Biochemist: The target is a DUF2931 family protein from unclassified Bermanella, possibly just one domain of it: MVQKLKQLFLSALLLNLLGCATTIDYMVVGTGTHRDNKVHAGIIEFDNKWTAIGGIMTCCWEWATGTQGIYDTPPPKSVYVKWYDYEPGIYYEATLSLSENLYELATNIPPYHRGVEEVKSHPYLIIGFGENGEVVVWISNSARDGNKTGRVLHEVGRAQAKVVEKDTPRS

The starting antibody Fv, numbered sequentially along each chain: VH: DVQLQESGPSLVKPSQTLSLTCSVTGDSSRFVIWSWIRKFPGNRLEYMGYVFYDGRTYYNPSLKSRISITRDTSKNQYYLDLNSVTTEDTATYYCANGLGLYWGQGTLVTVSA VL: DIVLTQSPATLSVTPGNSVSLSCRASQSVSKFLHWYQQKSHESPRLLIKFTSKSVSGIPSRFSGSGSGTDFTLSINSVETEDFGMYFCQQDWSFPYTFGGGTKLEIK

Folding the sequences together gives this model.
Amino acid sequence: MVQKLKQLFLSALLLNLLGCATTIDYMVVGTGTHRDNKVHAGIIEFDNKWTAIGGIMTCCWEWATGTQGIYDTPPPKSVYVKWYDYEPGIYYEATLSLSENLYELATNIPPYHRGVEEVKSHPYLIIGFGENGEVVVWISNSARDGNKTGRVLHEVGRAQAKVVEKDTPRS
Amino acid sequence: DVQLQESGPSLVKPSQTLSLTCSVTGDSSRFVIWSWIRKFPGNRLEYMGYVFYDGRTYYNPSLKSRISITRDTSKNQYYLDLNSVTTEDTATYYCANGLGLYWGQGTLVTVSA
Amino acid sequence: DIVLTQSPATLSVTPGNSVSLSCRASQSVSKFLHWYQQKSHESPRLLIKFTSKSVSGIPSRFSGSGSGTDFTLSINSVETEDFGMYFCQQDWSFPYTFGGGTKLEIK
């Protein structure tokens, strides 16, 4: 608590001295797909600047699997994704604009509960690769549901991807 | 349609590296996964590994210290290297696309002294 | 590794009769179970994908069923060209694995 508050204060002070830049201190990026589906995310790129780890996933909708911690990141405004959906054998591509309130949602993540225990959490940015080219992005206070109450899941982006060939230049 | 053909030596000595090439012709632009599969004497098939279009590779753990799958996208060729072979590596080697709609004809590789 | 157990190992059949080939997975492979045929001196041929989906160019007498861990390939009215080896294969969980095969032979 005190260390995080101290870090937030120092970050705000530096912004005032050097100009305005807002950052999220720590955020987890994760991915998922529907149960009994299989996808391979080849590209996940935020703001044309930094990438998240993709790979193969077989579960679960609205969950963060294959997670990666990101420090001191400006709130992402967009994400470019390319993924392969194994069953139809189709490669999809989309660029999503992310909600302008993403920073507010991420920095005001509520706790959740495990029985009577209140659990302080960090923001999870979850990318869901759906059926028929659907892709959704959420901010959540938890990697997954189950054995807890008070999970929140805020949609911050949605797109319908287009079918592409593997060698198609980025649009 | 897509055509695949394996090429390489039919005889390899123990402890050497087995190197095979898969040449892909035709309109393969929509296929993103290219696999190597082998069939041992006695009709046992083993999925050796694959390469995804972005260069990521996935190897059967039974082979991961010995296997390398690489590609040359400009030639539309996919390569298998299997190091430190023994007589137990004698098999017919196939390349295929990810779901196995298209297979090469297979090439028998014998490992013997 | 997911082990696929095929039974029977050999199936003798008179042409015109129908048969069922079994594939059992050691753990769930969802619907990601595929069937191949391989005749002598030929490459494997995909017959059925994703448990039960047809493949273009495959005779309709081939069908698949099952889910999770128990899968069946059915051949309605076996023809002489159907004799050979049949393999199931899963690509749900890596490493992908094949069954040991069922040999279909003339009775």
């Amino acid at each position: 608590m005190v260390q995080k508050l101290k870090q937030l204060f120092l970050s705000a002070l530096l912004l005032n001295l050097l100009g305005c830049a807002t950052t999220i201190d720590y955020m987890v990026v994760g991915t998922g797909t529907h149960r009994d589906n299989k996808v391979h995310a080849g590209i996940i790129e935020f703001d044309n600047k930094w990438t998240a780890i993709g790979g193969i996933m077989t579960c679960c909708w609205e969950w963060a699997t294959g997670t990666q911690g990101i420090y001191d990141t400006p709130p992402p405004k967009s994400v470019y994704v390319k993924w392969y959906d194994y069953e139809p054998g189709i490669y999809y591509e989309a660029t999503l604009s992310l909600s302008e309130n993403l920073y507010e949602l991420a920095t005001n993540i509520p706790p959740y509960h495990r029985g009577v225990e209140e659990v302080k959490s960090h923001p999870y940015l979850i990318i869901g690769f759906g059926e028929n080219g659907e892709v959704v992005v959420w901010i959540s206070n938890s990697a997954r549901d189950g054995n807890k109450t008070g999970r929140v899941l805020h949609e911050v982006g949605r797109a319908q991807a287009k079918v592409v060939e593997k060698d198609t230049p980025r649009s | 349609d897509v055509q695949l053909q394996e090429s390489g030596p039919s005889l390899v000595k123990p402890s050497q590296t087995l190197s095979l090439t898969c040449s892909v012709t035709g309109d393969s632009s929509r296929f993103v996964i290219w696999s190597w599969i082998r069939k041992f004497p006695g009709n046992r098939l083993e999925y050796m590994g694959y390469v995804f279009y972005d260069g990521r590779t996935y190897y059967n753990p039974s082979l991961k210290s010995r296997i390398s799958i690489t590609r040359d996208t400009s030639k539309n060729q996919y390569y298998l290297d299997l190091n430190s072979v023994t007589t137990e590596d004698t098999a017919t080697y196939y390349c295929a696309n990810g779901l196995g709609l298209y297979w090469g004809q297979g090439t028998l590789v014998t490992v013997s002294a | 590794d997911i082990v696929l157990t095929q039974s029977p190992a050999t199936l003798s059949v008179t042409p015109g009769n129908s048969v069922s080939l079994s594939c059992r997975a050691s753990q769930s492979v969802s619907k990601f179970l595929h069937w191949y045929q391989q005749k002598s001196h030929e490459s494997p041929r995909l017959l059925i994908k994703f448990t039960s989906k047809s493949v273009s160019g495959i005779p309709s007498r081939f069908s698949g069923s099952g889910s999770g861990t128990d899968f069946t390939l059915s051949i309605n009215s076996v023809e002489t060209e159907d004799f050979g080896m049949y393999f199931c294969q899963q690509d749900w969980s890596f490493p992908y694995t094949f069954g040991g095969g069922t040999k279909l032979e003339i009775k």

All structures and binding outcomes here are computed predictions, not measurements.

What happens with VH isoleucine 33 to phenylalanine and arginine 56 to glutamine?

Structural biologist: The candidate ranks higher and becomes the parent. In CDR-H1, Phe33 keeps target Tyr86 but leaves Tyr84. In CDR-H2, Gln56 gives up arginine's hydrogen bonds to target His40 and the nearby backbone. These losses don't explain the improvement.

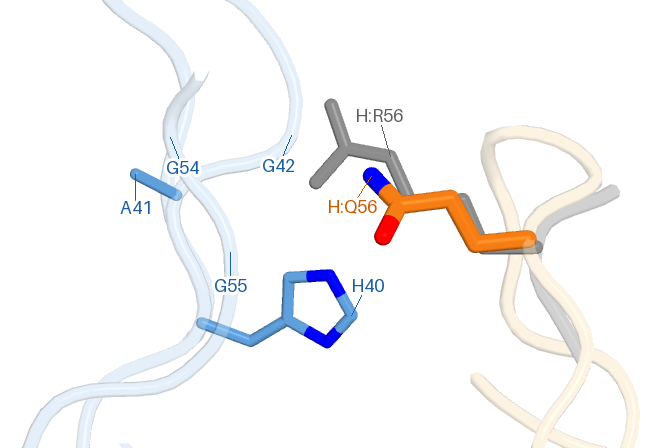
VH arginine 56 to glutamine near target His40 and Gly42, with the old side chain gray, the new orange and target residues blue. Dashes in these pictures mark polar contacts in a single prediction; the text follows the consensus of the predictions, so the two can differ.

Biochemist: And VH valine 32 to leucine with VL serine 30 to arginine?

Structural biologist: The predicted effect is negative. Leu32 reaches target Tyr91 as well as Tyr84, and Arg30 swaps serine's hydrogen bond to target Asp36 for a salt bridge. Both look reasonable, so the cause is unclear.

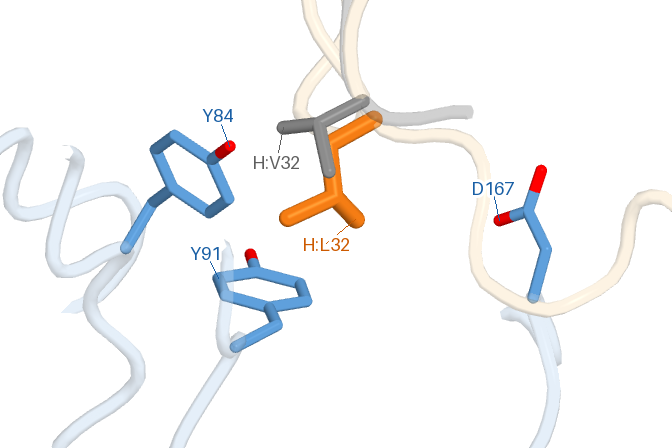
VH valine 32 to leucine beside target Tyr84 and Tyr91.

Biochemist: What about VH phenylalanine 52 to tyrosine and VL phenylalanine 50 to alanine?

Structural biologist: That ranks far lower, with no reliable placement on the target. In the parent, VH Phe52 rests against target His40 and Tyr84, and VL Phe50 against Tyr86 and Glu87. Burying a hydroxyl or removing a ring could each be costly.

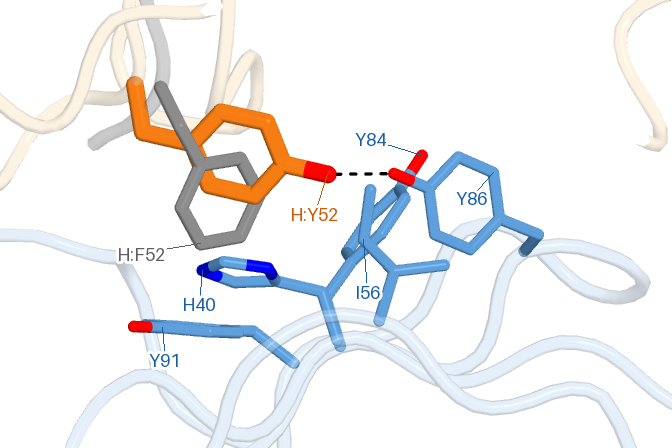
VH phenylalanine 52 to tyrosine near target His40 and Tyr84.

Biochemist: Suppose we take VH glutamine 56 to arginine and tyrosine 58 to asparagine.

Structural biologist: A large predicted loss follows, and the binding mode becomes uncertain. The starting design accommodates Arg56, so suspicion falls on losing Tyr58, whose ring covers target His40 and Ile56.

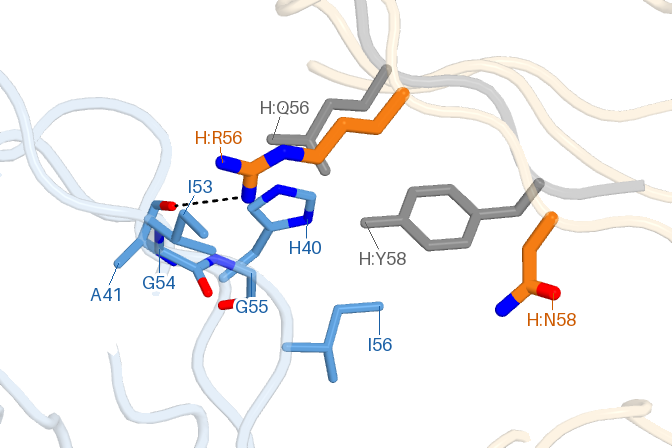
VH glutamine 56 to arginine and tyrosine 58 to asparagine around target His40 and Ile56.

Biochemist: How does VH valine 32 to phenylalanine fare with VL tryptophan 92 to threonine?

Structural biologist: It is predicted to bind much worse. Phe32 adds target Tyr91, but the antibody shifts. Trp92 in CDR-L3 spans target Asp36, Asn37 and Thr58, whereas threonine only grazes Thr58, plausibly removing a broad support.

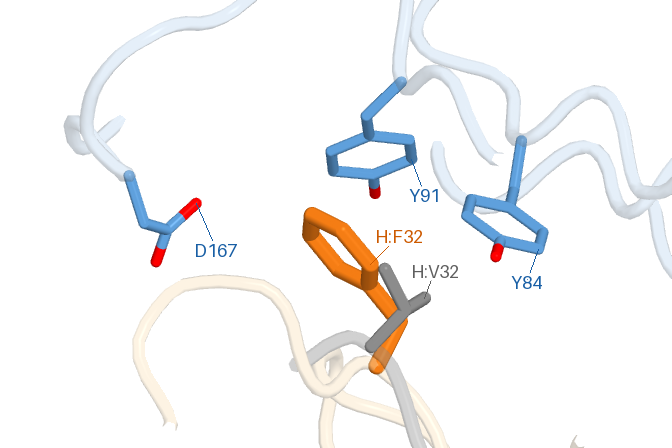
VH valine 32 to phenylalanine beside target Tyr84 and Tyr91.

Biochemist: And VH tyrosine 50 to glycine with VL phenylalanine 50 to isoleucine?

Structural biologist: The candidate ranks far lower and has no dependable pose. VH Tyr50 only brushes the target, so the likelier cost is VL Phe50's flat contact with target Tyr86 and Glu87, though glycine may also loosen VH.

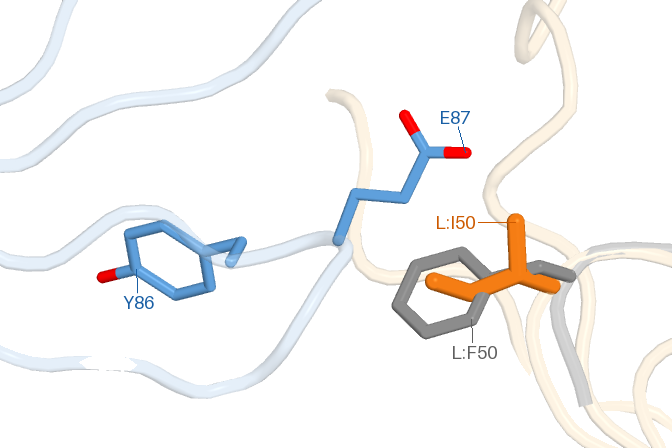
VL phenylalanine 50 to isoleucine near target Tyr86 and Glu87.

Biochemist: What of VH phenylalanine 31 to leucine and valine 32 to alanine, plus VL phenylalanine 32 to histidine?

Structural biologist: The modelled interaction gets weaker. Leu31 hardly meets the target, and Ala32 lies against target Tyr84 and Tyr91. His32 trades packing on target Lys38 and Tyr86 for a hydrogen bond to Asp36's backbone, perhaps a poor exchange.

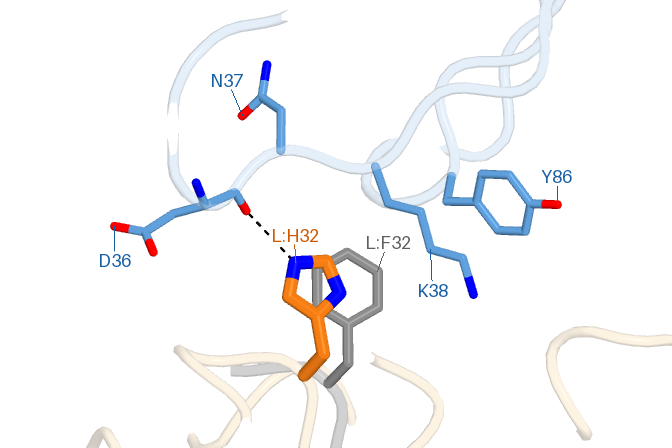
VL phenylalanine 32 to histidine among target Asp36, Lys38 and Tyr86.

Biochemist: How about VH phenylalanine 33 to methionine and leucine 99 to phenylalanine?

Structural biologist: It ranks lower. Met33 retains target Tyr86, and Phe99 in CDR-H3 packs against Tyr84 and Tyr86, which leucine only skims. The extra contact leaves the loss unexplained.

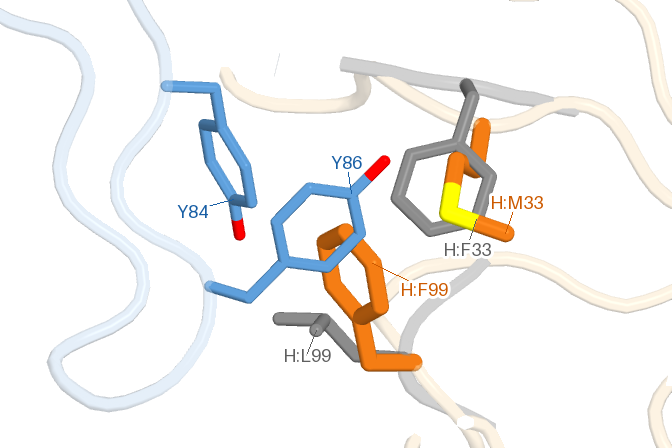
VH leucine 99 to phenylalanine and phenylalanine 33 to methionine against target Tyr84 and Tyr86.

Biochemist: Consider VH serine 29 to glutamate, phenylalanine 31 to leucine and tyrosine 53 to glutamate.

Structural biologist: That gives a predicted gain and a new parent. Glu53 replaces ring packing on target Lys82, Tyr91 and Pro169 with hydrogen bonds to Tyr91 and Asp167's backbone. Glu29 pairs backbone to backbone with target Lys166, which Leu31 grazes. These bonds may outweigh placing the glutamates near target Asp167 and Glu165.

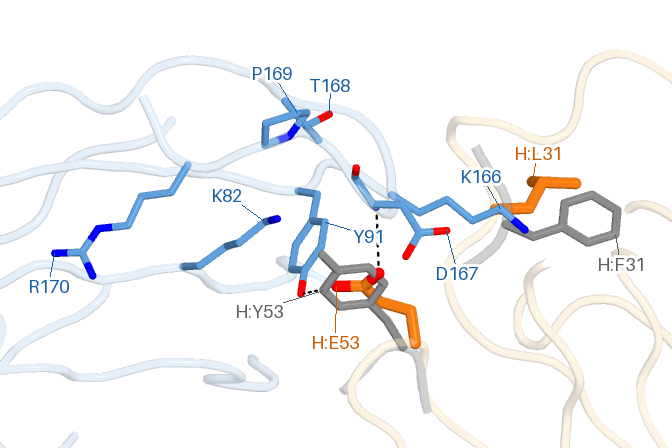
VH tyrosine 53 to glutamate and phenylalanine 31 to leucine near target Lys82, Tyr91 and Lys166.

Biochemist: And VH leucine 31 to aspartate with VL phenylalanine 50 to lysine?

Structural biologist: The predicted effect is strongly negative, with no trustworthy complex. Leu31 lies near target Lys166 and Phe50 against Glu87, so the new charges look complementary. Charge may simply be no substitute for ring packing.

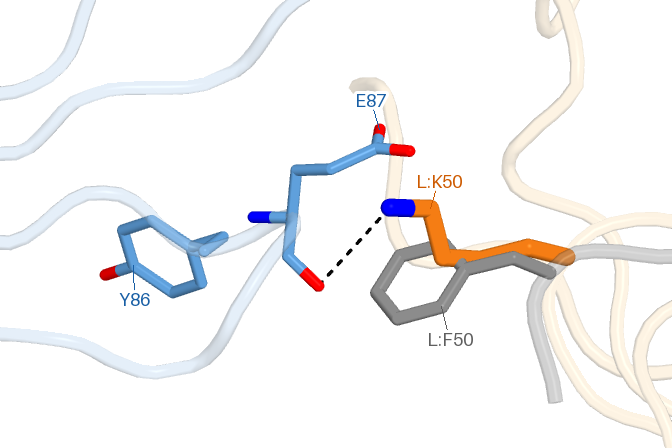
VL phenylalanine 50 to lysine near target Tyr86 and Glu87.

Biochemist: What about VH glutamine 56 to histidine and VL phenylalanine 50 to histidine?

Structural biologist: It is predicted to bind worse. The histidines keep their predecessors' contacts with target His40 and Glu87 respectively, so no cause stands out. The pose survives, consistent with VL 50 preferring a ring.

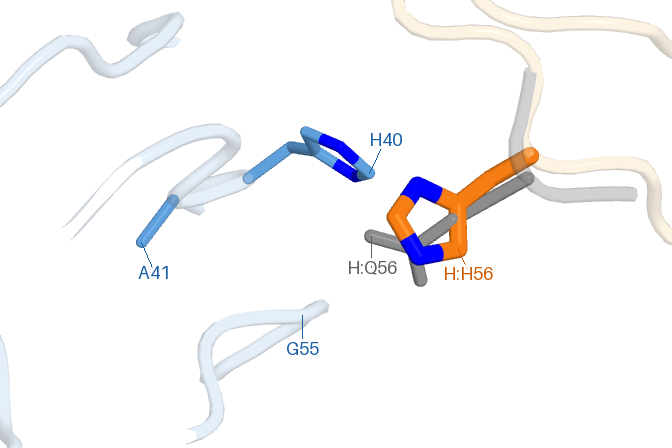
VH glutamine 56 to histidine beside target His40.

Biochemist: Now VH glutamate 29 to serine and aspartate 54 to threonine?

Structural biologist: The modelled interaction gets stronger, and both carry forward. Ser29 replaces likely repulsion from target Glu165 with a hydrogen bond, while neighbouring VH backbone gains bonds to Lys166. Thr54 exchanges a hydrogen bond to target His40 for packing on Gly42. Either mutation could be responsible.

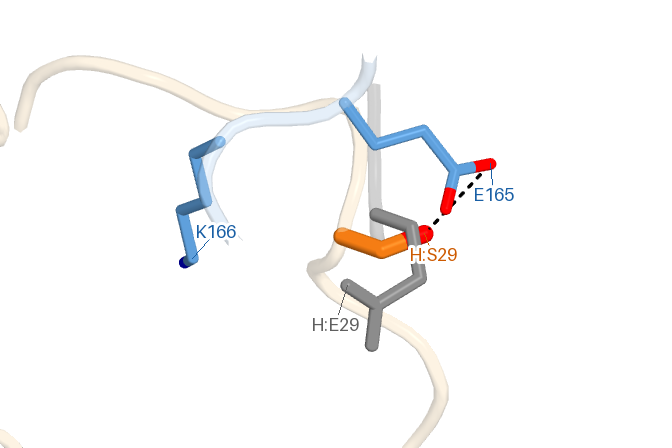
VH glutamate 29 to serine beside target Glu165 and Lys166.

Biochemist: What comes of VL serine 30 to aspartate and tyrosine 96 to phenylalanine?

Structural biologist: A large predicted loss, with the placement unresolved. Ser30 hydrogen-bonds to target Asp36, which aspartate would probably repel. Phenylalanine lacks the hydroxyl through which Tyr96 holds target Lys38.

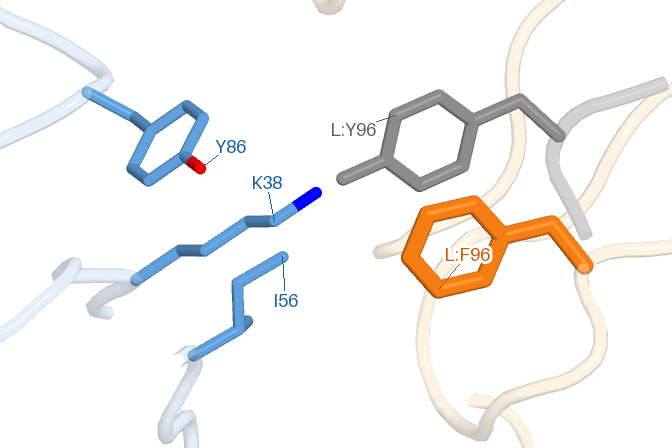
VL tyrosine 96 to phenylalanine near target Lys38.

Biochemist: And VH phenylalanine 52 to glycine and glutamate 53 to arginine, with VL phenylalanine 50 to leucine?

Structural biologist: That ranks much lower, without a convincing pose. It removes the rings contacting target His40, Tyr84, Tyr91 and Glu87, and puts a positive charge near target Lys166. Any of these could hurt.

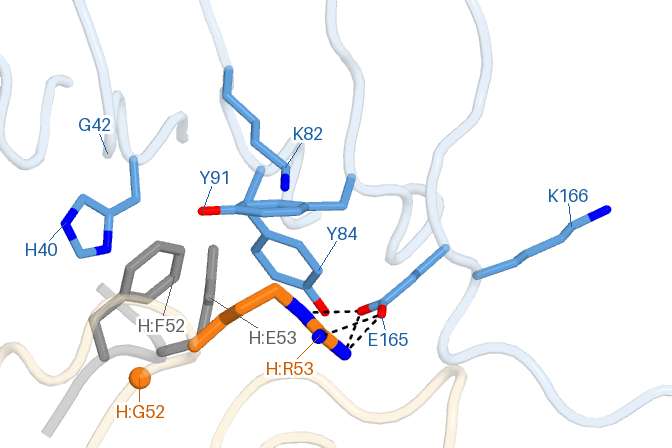
VH glutamate 53 to arginine and phenylalanine 52 to glycine near target His40, Tyr91 and Lys166.

Biochemist: How about VH tyrosine 50 to histidine and VL phenylalanine 32 to arginine?

Structural biologist: Predicted binding is far worse, and no clear arrangement emerges. Tyr50 is marginal at the interface, but Phe32 leans on target Lys38, where arginine would plausibly be repelled.

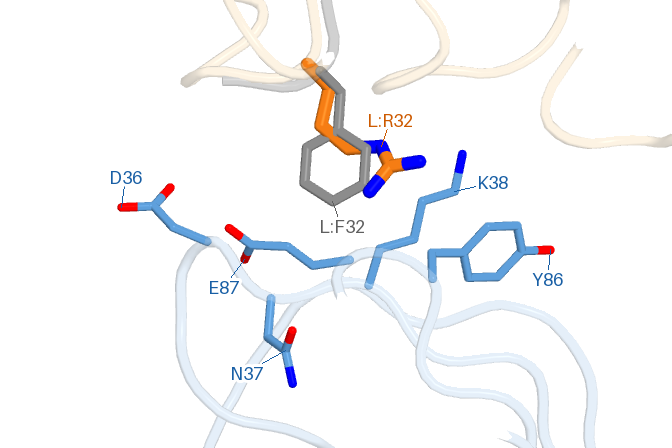
VL phenylalanine 32 to arginine near target Lys38.

Biochemist: What about VH tyrosine 50 to serine and leucine 101 to glutamate?

Structural biologist: The predicted effect is positive, making this the parent. Neither new residue steadily touches the target, so the benefit may be indirect. VH Glu53 gains a salt bridge to target Lys82, although VH Phe52 loses Tyr84 and Tyr91.

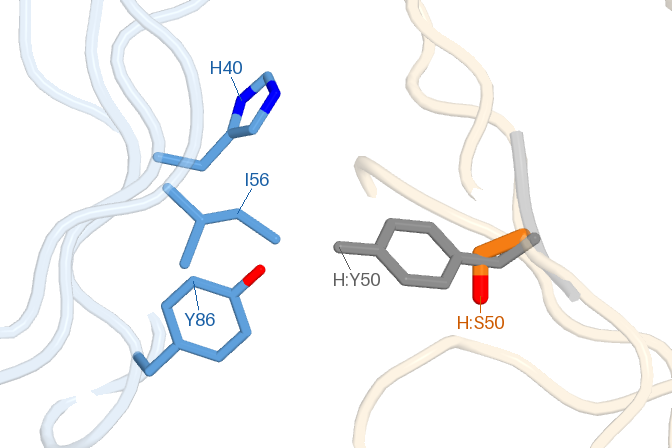
VH tyrosine 50 to serine near target His40, Ile56 and Tyr86.

Biochemist: And VH threonine 54 to isoleucine, with VL lysine 31 to isoleucine and aspartate 91 to threonine?

Structural biologist: It ranks far lower. Ile54 keeps target Gly42 but loses Ile43, and Thr91 preserves the backbone hydrogen bond to target Lys38. Ile31 forfeits lysine's salt bridge to target Glu87, a plausible contributor.

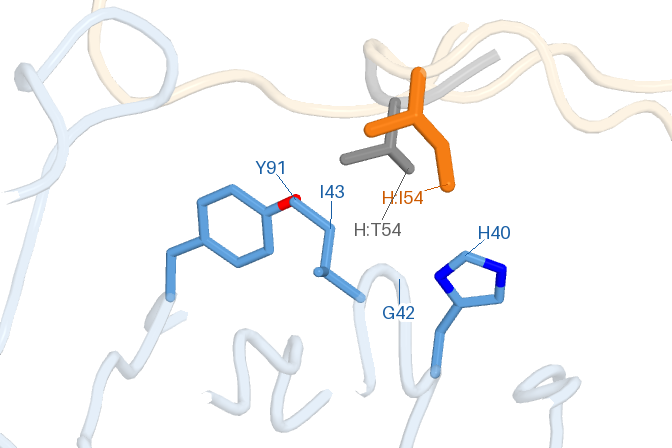
VH threonine 54 to isoleucine beside target Gly42 and Ile43.

Biochemist: Which design is best overall?

Structural biologist: The one with VH Leu31, Phe33, Ser50, Glu53, Thr54, Gln56 and Glu101, and VL unchanged. It ranks far above the start, with a confidently predicted interface: VH: DVQLQESGPSLVKPSQTLSLTCSVTGDSSRLVFWSWIRKFPGNRLEYMGSVFETGQTYYNPSLKSRISITRDTSKNQYYLDLNSVTTEDTATYYCANGLGEYWGQGTLVTVSA VL: DIVLTQSPATLSVTPGNSVSLSCRASQSVSKFLHWYQQKSHESPRLLIKFTSKSVSGIPSRFSGSGSGTDFTLSINSVETEDFGMYFCQQDWSFPYTFGGGTKLEIK

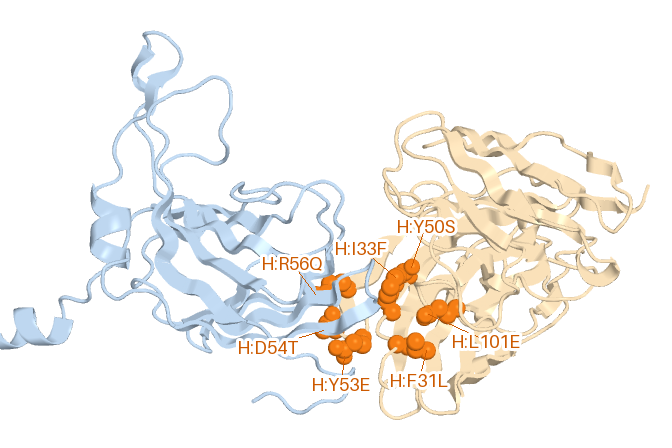
The final complex, with the target pale blue, the binder pale orange and side chains differing from the start as orange spheres.

Biochemist: What does this target want from a binder?

Structural biologist: The predictions favor broad packing combined with well-placed polar groups, though mutations always come together, so individual roles are inferred.

On VH, they favor Val32, Phe33 and Leu99 against the target's Tyr84, Tyr86 and Tyr91 patch, with aromatic Phe52 and Tyr58 around target His40. Compact Thr54 and neutral Gln56 suit target Gly42. Ser29 and Arg30 complement target Glu165, and Glu53 serves Lys82 and Tyr91.

On VL, they favor rings at Phe32, Phe50 and Trp92, hydroxyls at Ser30 and Tyr96 for target Asp36 and Lys38, and lysines at 31 and 53 for target Glu87.

They disfavor stripping those rings, even for a complementary charge, and generally placing like charges beside target Asp36, Lys38 or Glu165. Extra contact from a bulkier side chain is no guarantee of a predicted gain.